# Antibody Fv against 4a-hydroxytetrahydrobiopterin dehydratase

Target, from unclassified Crocinitomicaceae: MNDSELYKFLNKYNWEIIENQIYKKFIFQNFSKATKFYNLIADEADKKNHHPKVISSYNKLEVFLTTHDEEEITYKDIELGITISNLFNNNYDE

Starting Fv, each chain numbered sequentially: VH: QVQLQQSGDDLVKPGASVKLSCKASGYIFKNYYIDWIKQRPGQGLEWIGRISSGNGRTYYNEIFKGKATLTVDISSSTAYIQLSSLSSEDSAVYFCARQRLGGNVIAYWGQGTSVTVSS VL: DIQMTQSPASLSASVGETVTITCRTSGDIKNRLAWYQQKQGKSPQLLVYNANKLADGVPSRFSGSGSVTQYTLKISSLQPEDFGNYYCQHYSNSLQTFGGGTKVEIK

In silico complex, binder last:
Amino acid sequence: MNDSELYKFLNKYNWEIIENQIYKKFIFQNFSKATKFYNLIADEADKKNHHPKVISSYNKLEVFLTTHDEEEITYKDIELGITISNLFNNNYDE
Amino acid sequence: QVQLQQSGDDLVKPGASVKLSCKASGYIFKNYYIDWIKQRPGQGLEWIGRISSGNGRTYYNEIFKGKATLTVDISSSTAYIQLSSLSSEDSAVYFCARQRLGGNVIAYWGQGTSVTVSS
Amino acid sequence: DIQMTQSPASLSASVGETVTITCRTSGDIKNRLAWYQQKQGKSPQLLVYNANKLADGVPSRFSGSGSVTQYTLKISSLQPEDFGNYYCQHYSNSLQTFGGGTKVEIK
């Protein structure tokens, strides 16, 4: 994956870079909605065998993705990032 | 248009301290590391250390512990290196640098600041 | 600490020749290795990262290879602007180490 492909992902899906991680904050109507979304993320992460760092604060989920054994952002991060964004768009009105 | 603008060259006396600055622009400063690298005249590159601009966590080359102190000021998008107890061994060009997008490799370099220690 | 041994320390070659610079590490760095070019009086410039990835804007006559503990920078069809110093660097953890450098002189 080159920097141009990474920039395209960041712009299209509104993720940002933090050091060697891609990041997005998701805001929900309430705690129950955030918890259900976390479970959707967890299911997809297990299917892909690739897992995010998640910070849950009431109605907010902050999601961080990187490939730890490479200490770099890889296609695994981008693919899961796209999946998470699509889950949000398809299951929750923005 | 990542830019790292370093402070002007310094002439300092032995035993003094100096604080060099590196002002970042063209990106979100708090989201990246800043590295510092030393190069003595006619010599190779020595990695001094790295600081997370977001949380201030530092990583030092062992030989620079006690010599160099790395800090950041998020509000001004500026990284600093303080060099203490200066001696002739500290006369060098000091570079700040930023990592490549999405990885830890150094990719963007400041222009360097020359520090000359003289009696 | 991972030790870096860069060789040769210097070399001379004619324009159009192919030169090879080697970097050896004391432990597996998992292809987390970069090559830099530094011309006199200038800041270093990234040439290659992750062992074999060419940085944006770098001419294709530069290439990187290797794995585990041995890595190579190849400069094919050497040009006059290629003289200068070359450094390898590992970044396989939060710590960084530069190799000792290779001075490339053009005849």
């Amino acid at each position: 994956m080159n920097d141009s492909e990474l920039y395209k992902f960041l712009n299209k899906y509104n993720w940002e870079i933090i050091e060697n991680q891609i990041y997005k904050k998701f805001i929900f109507q309430n705690f129950s909605k955030a918890t259900k979304f976390y479970n959707l993320i967890a299911d997809e992460a297990d299917k892909k065998n690739h897992h995010p760092k998640v910070i849950s604060s009431y109605n907010k989920l902050e999601v961080f993705l990187t490939t730890h054994d490479e200490e770099e952002i890889t296609y695994k991060d981008i693919e899961l990032g796209i999946t998470i964004s699509n889950l949000f768009n398809n299951n929750y009105d923005e | 248009q990542v830019q790292l603008q370093q402070s002007g060259d310094d002439l300092v006396k032995p035993g003094a301290s100096v604080k060099l600055s590196c002002k970042a622009s063209g990106y979100i400063f708090k989201n990246y590391y800043i590295d510092w690298i030393k190069q003595r005249p006619g010599q190779g590159l020595e990695w001094i250390g790295r600081i997370s601009s977001g949380n201030g966590r530092t990583y030092y080359n062992e030989i620079f512990k006690g010599k160099a102190t790395l800090t950041v000021d998020i509000s001004s998008s500026t990284a600093y290196i303080q060099l203490s107890s200066l001696s002739s061994e500290d006369s060098a060009v000091y570079f700040c640098a930023r990592q490549r997008l999405g990885g830890n490799v150094i990719a963007y370099w400041g222009q360097g600041t020359s520090v000359t220690v003289s009696s | 600490d991972i030790q870096m041994t860069q060789s040769p320390a210097s070399l001379s070659a004619s324009v159009g020749e192919t030169v090879t610079i080697t970097c050896r590490t004391s432990g597996d760095i998992k292809n987390r290795l970069a090559w830099y070019q530094q011309k006199q009086g200038k800041s270093p410039q990234l040439l290659v990262y992750n062992a074999n990835k060419l940085a944006d804007g770098v001419p294709s006559r530069f290439s990187g290879s290797g794995s585990v503990t041995q890595y190579t920078l190849k400069i094919s069809s050497l040009q006059p602007e290629d003289f200068g110093n070359y450094y390898c660097q590992h970044y396989s953890n939060s710590l960084q180490t530069f190799g000792g450098g290779t001075k490339v002189e053009i005849k």

All structures here are computed, and every statement about binding comes from a prediction of the interface rather than a measurement.

## CDR-H3 and CDR-L1

The first mutant carries heavy-chain Q99Y, R100Y, L101Q and G102R. In the starting design, our baseline, Q99 touches target E19, R100 forms salt bridges with target D3 and E72, L101 nestles against target D3, L6, Y7 and I17, and G102 hydrogen-bonds backbone to backbone with target I73. The mutant is predicted to bind far worse and has no reliable placement. Losing charge pairing and hydrophobic packing together probably contributes.

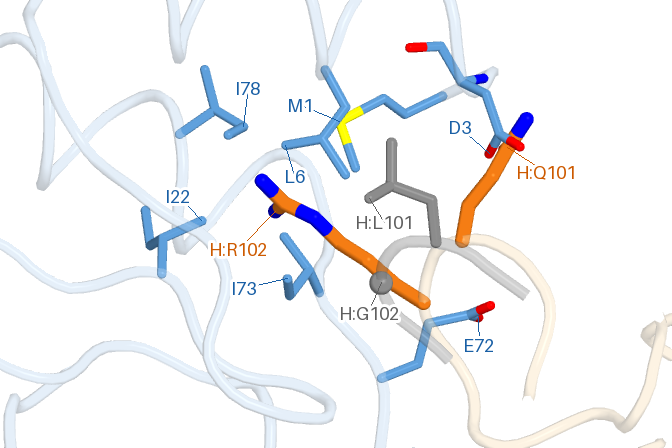
Heavy-chain G102R and L101Q overlaid on the baseline pose near target D3, L6 and I73, with old side chains gray, new ones orange and target residues blue. Each close-up shows one of several predicted models, with close polar atoms joined by dashes; the text follows the consensus of the predictions, so the two can differ.

Heavy-chain G103R comes with light-chain R32Y. G103 grazes target N20, E71 and E72, while R32 holds target E70 by a salt bridge and a hydrogen bond to its backbone. The pair ranks much worse, and its pose is uncertain. Tyrosine cannot supply the lost charge, and arginine may crowd the glycine's place.

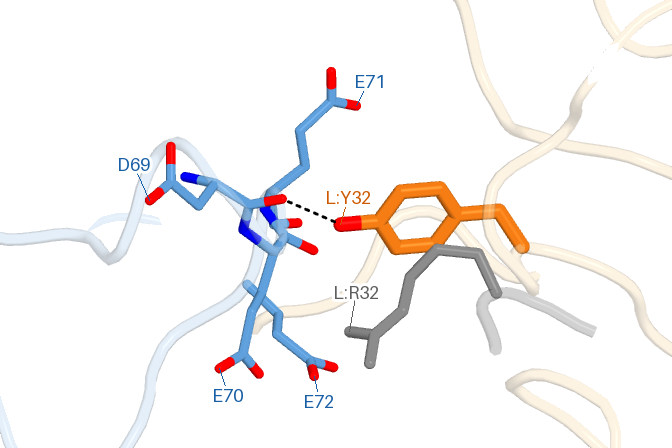
Light-chain R32Y beside target E70, E71 and E72.

## Around target E19 and E70–E72

Heavy-chain I28M, N31V, Y33G and S52N come next. I28 has no lasting contact, but N31 hydrogen-bonds to target E16 and the backbones of I17 and E19, and rests on I18. Y33 and S52 hydrogen-bond to target E19, which Y33 also leans on. This mutant falls far behind in the prediction, with no dependable pose. Valine lacks the amide and glycine the ring, plausibly loosening the hold on this strand.

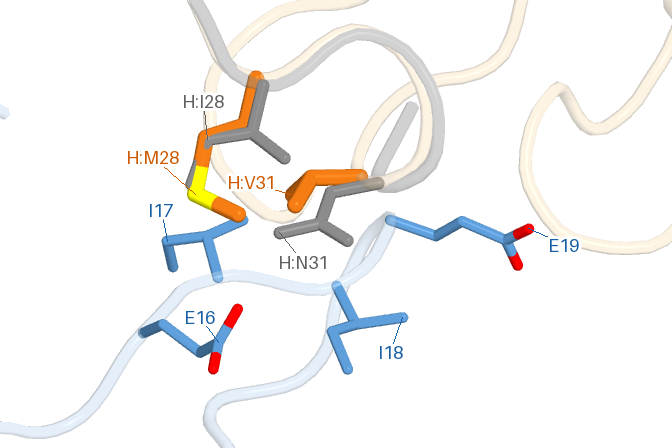
Heavy-chain N31V and I28M overlaid on the baseline pose along target E16 to E19.

Heavy-chain Y33L and G102D alter the ring on target E19 and the glycine bonded to target I73. Predicted binding is far worse, and the model cannot settle on a position. Leucine lacks a flat face, and aspartate may be repelled by this acidic surface.

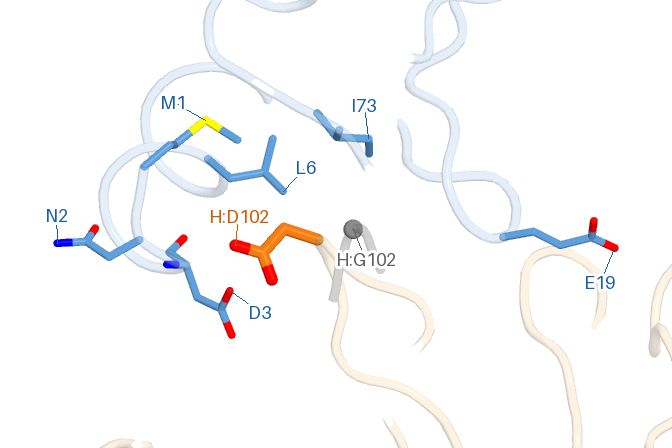
Heavy-chain G102D overlaid on the baseline pose near target D3, L6 and I73.

Heavy-chain S52V and light-chain N50E replace hydrogen-bond partners of target E19 and E72, respectively. The result ranks much worse, without a trustworthy pose. Valine has no hydroxyl, and glutamate would face a like charge, so either could be responsible.

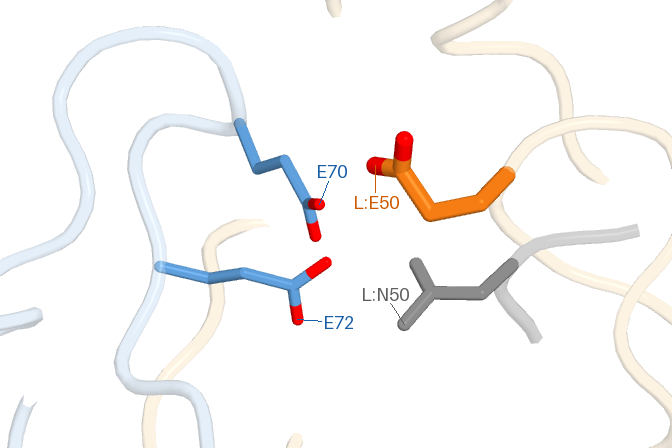
Light-chain N50E near target E70 and E72.

Another mutant joins heavy-chain Y33R and G103E to light-chain R32L and S92A. Y33 and R32 engage target E19 and E70, while G103 and S92 only brush target E71 and its surroundings. It comes out far behind in the prediction, with its placement unresolved. Removing a positive charge and adding a negative one beside target E70–E72 probably hurts, and arginine at heavy-chain 33 does not rescue the combination.

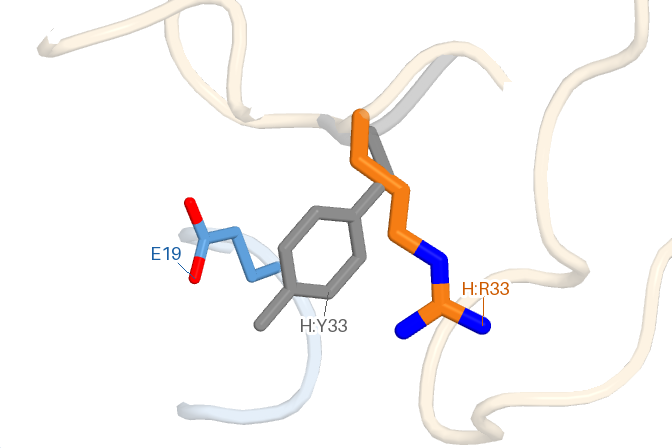
Heavy-chain Y33R overlaid on the baseline pose at target E19.

## CDR-H3 and its neighbours

Heavy-chain R100S, L101I and G102R accompany light-chain R32N. The old arginines pair with target D3, E72 and E70, L101 lies against the helix bearing target L6 and Y7, and G102 bonds to target I73. The mutant is predicted to bind much worse and cannot be placed reliably. The lost salt bridges are likely causes, so mild L101I cannot be judged separately.

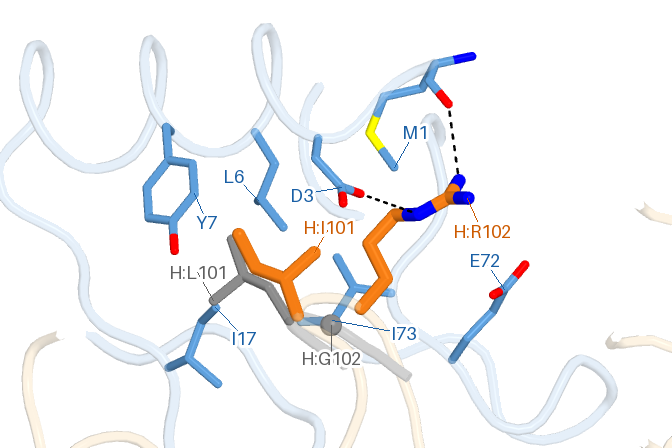
Heavy-chain G102R and L101I near target D3, L6, Y7 and I73.

Heavy-chain Y33D, L101Q, G102N and N104D change residues that meet target E19, the L6/Y7/I17 patch, I73 and E71, respectively. The design ranks far worse, with no clear pose. The aspartates would face glutamates, and glutamine is probably too polar for the patch.

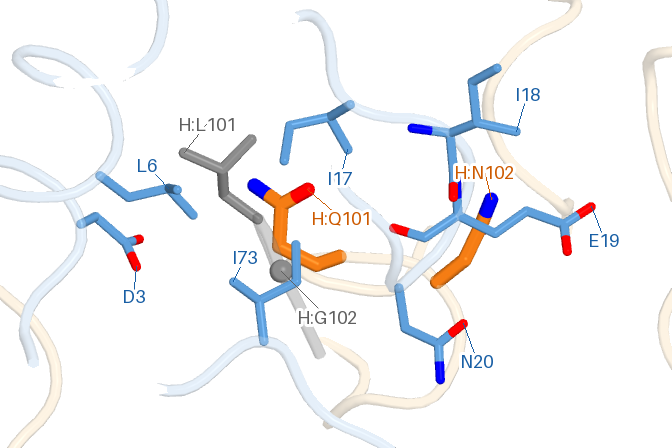
Heavy-chain G102N and L101Q overlaid on the baseline pose near target L6, I17 and I73.

Heavy-chain N31V and Q99Y replace the amides that meet target E16–E19 and touch target E19, respectively. The prediction puts this pair far behind and leaves its position uncertain. Valine cannot make side-chain hydrogen bonds, and tyrosine may be too bulky.

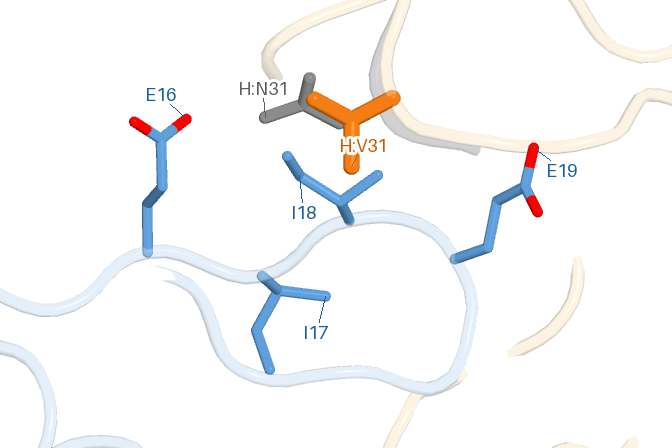
Heavy-chain N31V overlaid on the baseline pose beside target E16 and I17.

Heavy-chain N31Y, Q99N, N104S and A107D follow. N31 and Q99 meet the target's E16–E19 stretch, N104 hydrogen-bonds to target E71, and A107 has no persistent contact. Binding is predicted to be far worse, and no dependable pose emerges. The replacements at 31 and 104 remain able to hydrogen-bond, suggesting that reach and shape may also matter.

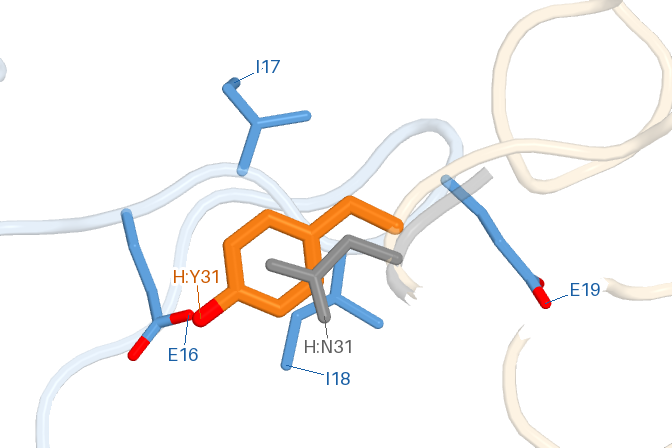
Heavy-chain N31Y overlaid on the baseline pose along target E16 to E19.

Heavy-chain Y32D, Q99R and G103N are combined with light-chain Y91R. Y32 rests on target I17 and Q99 on target E19, while G103 and Y91 skim target E71 and its surroundings. This ranks much worse, again with an unreliable pose. Extra arginines do not suffice, perhaps because they crowd the interface or because I17 loses its aromatic cover.

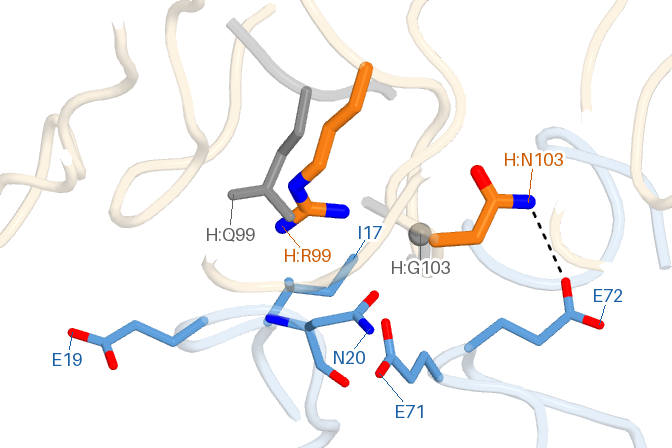
Heavy-chain G103N and Q99R near target E19, N20 and E71.

Heavy-chain I28T, S52Y, L101F and N104Y are tried together. I28 lacks a steady partner, S52 and N104 hydrogen-bond to target E19 and E71, and L101 fills the target's hydrophobic patch. The mutant lands far behind in the prediction, with no firm placement. The rings may not fit where smaller side chains sit.

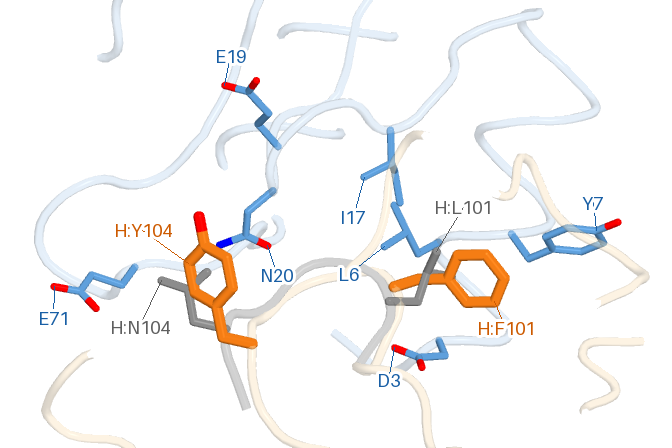
Heavy-chain L101F and N104Y near target L6, Y7, I17 and E71.

## Both chains at the target's acidic loops

Heavy-chain Y33F is paired with light-chain R32K. Y33 lies on and hydrogen-bonds to target E19, and R32 binds the side chain and backbone of target E70. The mutant is predicted to bind better and becomes the baseline. F33 still lies on E19, so the hydroxyl appears dispensable. K32 keeps the E70 interactions, packs against that residue and adds a salt bridge to target E72. That added pairing may explain the gain, although neither replacement is tested alone.

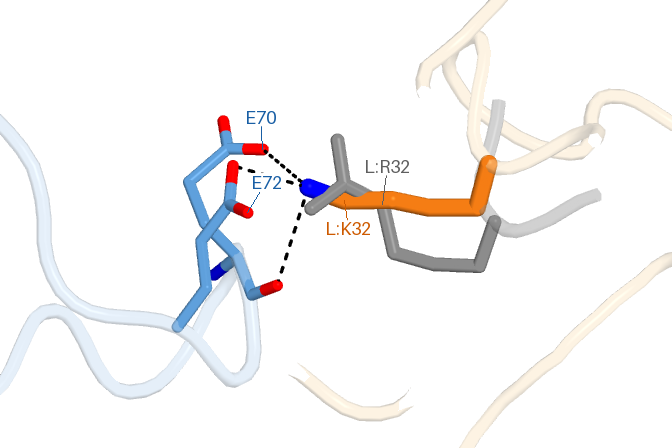
Light-chain R32K with target E70 and E72.

Heavy-chain G102T and N104Y are made on this baseline, where G102 bonds to the target I73 backbone and N104 to target N20 and E71. They rank far worse, and the pose becomes uncertain. Threonine may restrict the loop's backbone, and tyrosine may overshoot the asparagine's partners.

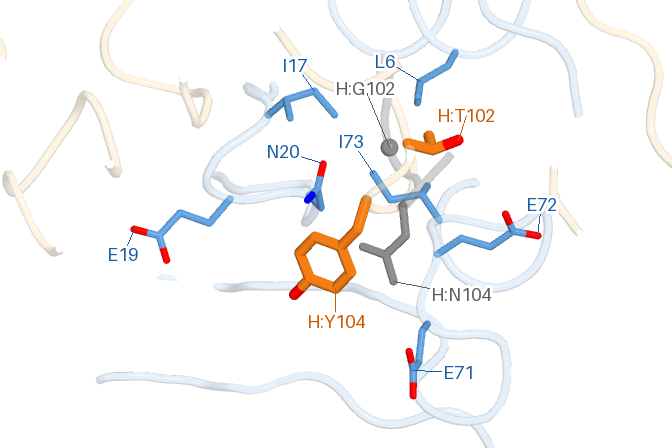
Heavy-chain G102T and N104Y near target N20, E71 and I73.

Heavy-chain G102F and light-chain K32V change the partner of the target I73 backbone and the lysine bridging target E70 and E72. This mutant comes out far behind in the prediction. F102 keeps the backbone bond and presses against target M1, N2, D3 and L6, while V32 merely touches target E71. The lysine's salt bridges disappear, as does the one from heavy-chain R100 to target D3, among other shifts. The new packing apparently cannot repay those losses.

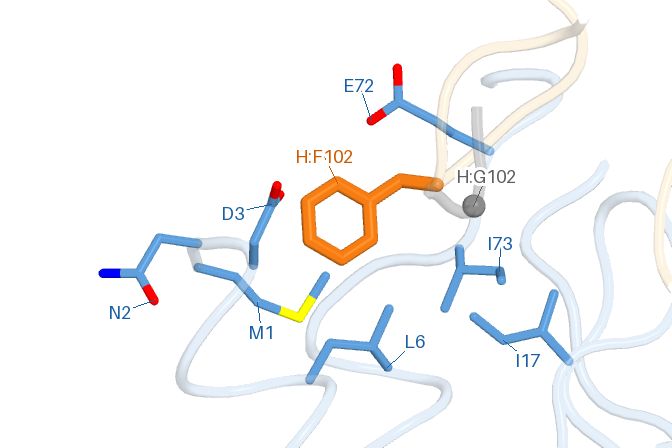
Heavy-chain G102F beside target M1, N2, D3, L6 and I73.

Heavy-chain S53A joins light-chain K53N, N93K and Q96Y. Of the old residues, only N93 has a steady contact, a hydrogen bond from its backbone to target E71. The mutant ranks better, and all four replacements are carried forward. K93 keeps that bond, and the others still make no lasting contact. Light-chain K32 gains packing and a hydrogen bond to the backbone of target E71 but loses its packing and salt bridge with E70, and heavy-chain N104 releases target N20. These contacts do not clearly explain the gain, though lysine may suit the acidic surroundings.

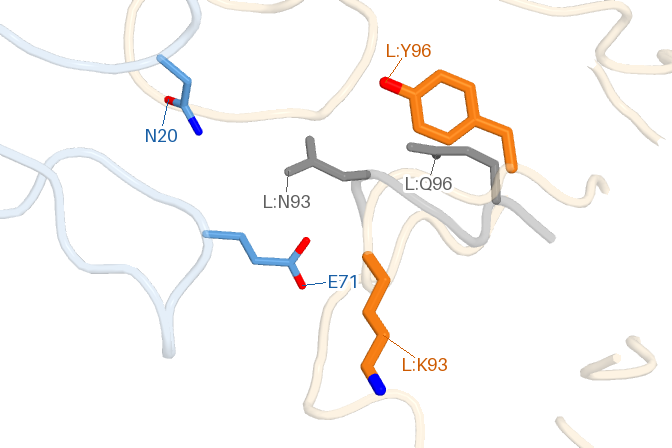
Light-chain N93K and Q96Y near target N20 and E71.

## What the target favors

The best design carries heavy-chain Y33F and S53A with light-chain R32K, K53N, N93K and Q96Y. It is predicted to bind far better than the start, with a confidently modelled interface.

Final Fv: VH: QVQLQQSGDDLVKPGASVKLSCKASGYIFKNYFIDWIKQRPGQGLEWIGRISAGNGRTYYNEIFKGKATLTVDISSSTAYIQLSSLSSEDSAVYFCARQRLGGNVIAYWGQGTSVTVSS VL: DIQMTQSPASLSASVGETVTITCRTSGDIKNKLAWYQQKQGKSPQLLVYNANNLADGVPSRFSGSGSVTQYTLKISSLQPEDFGNYYCQHYSKSLYTFGGGTKVEIK

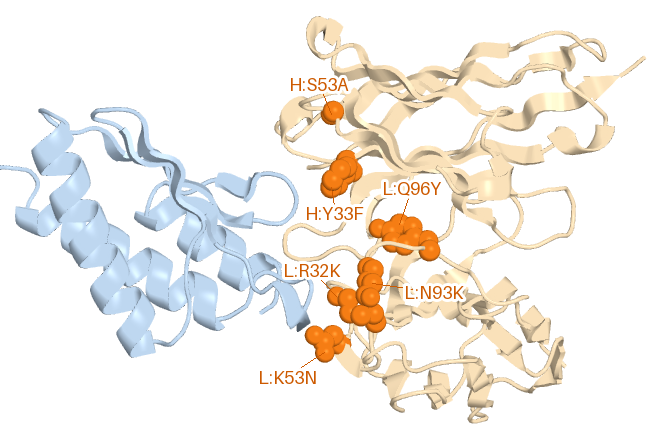
The final complex, with the target pale blue, the binder pale orange and side chains that differ from the start as orange spheres.

Replacements always come in groups here, so single-position preferences are inferences. The predictions favor positive charge at heavy-chain R100, facing target D3 and E72, and at light-chain 32, where the best design uses lysine against target E70–E72. They favor heavy-chain L101 on the target's L6/Y7/I17 patch, with aromatic rings at heavy-chain 32 and 33 against target I17 and E19.

Compact, neutral hydrogen-bonding residues complete the modelled interface: heavy-chain N31, S52 and N104 meet target E16–I17, E19 and E71, and light-chain N50 meets target E72. Heavy-chain G102 and G103 use their backbones to reach target I73 and N20. The predictions argue against replacing those glycines or heavy-chain Q99, putting bulky rings in the small polar positions, removing the paired positive charges, or facing the target's glutamates with more acid.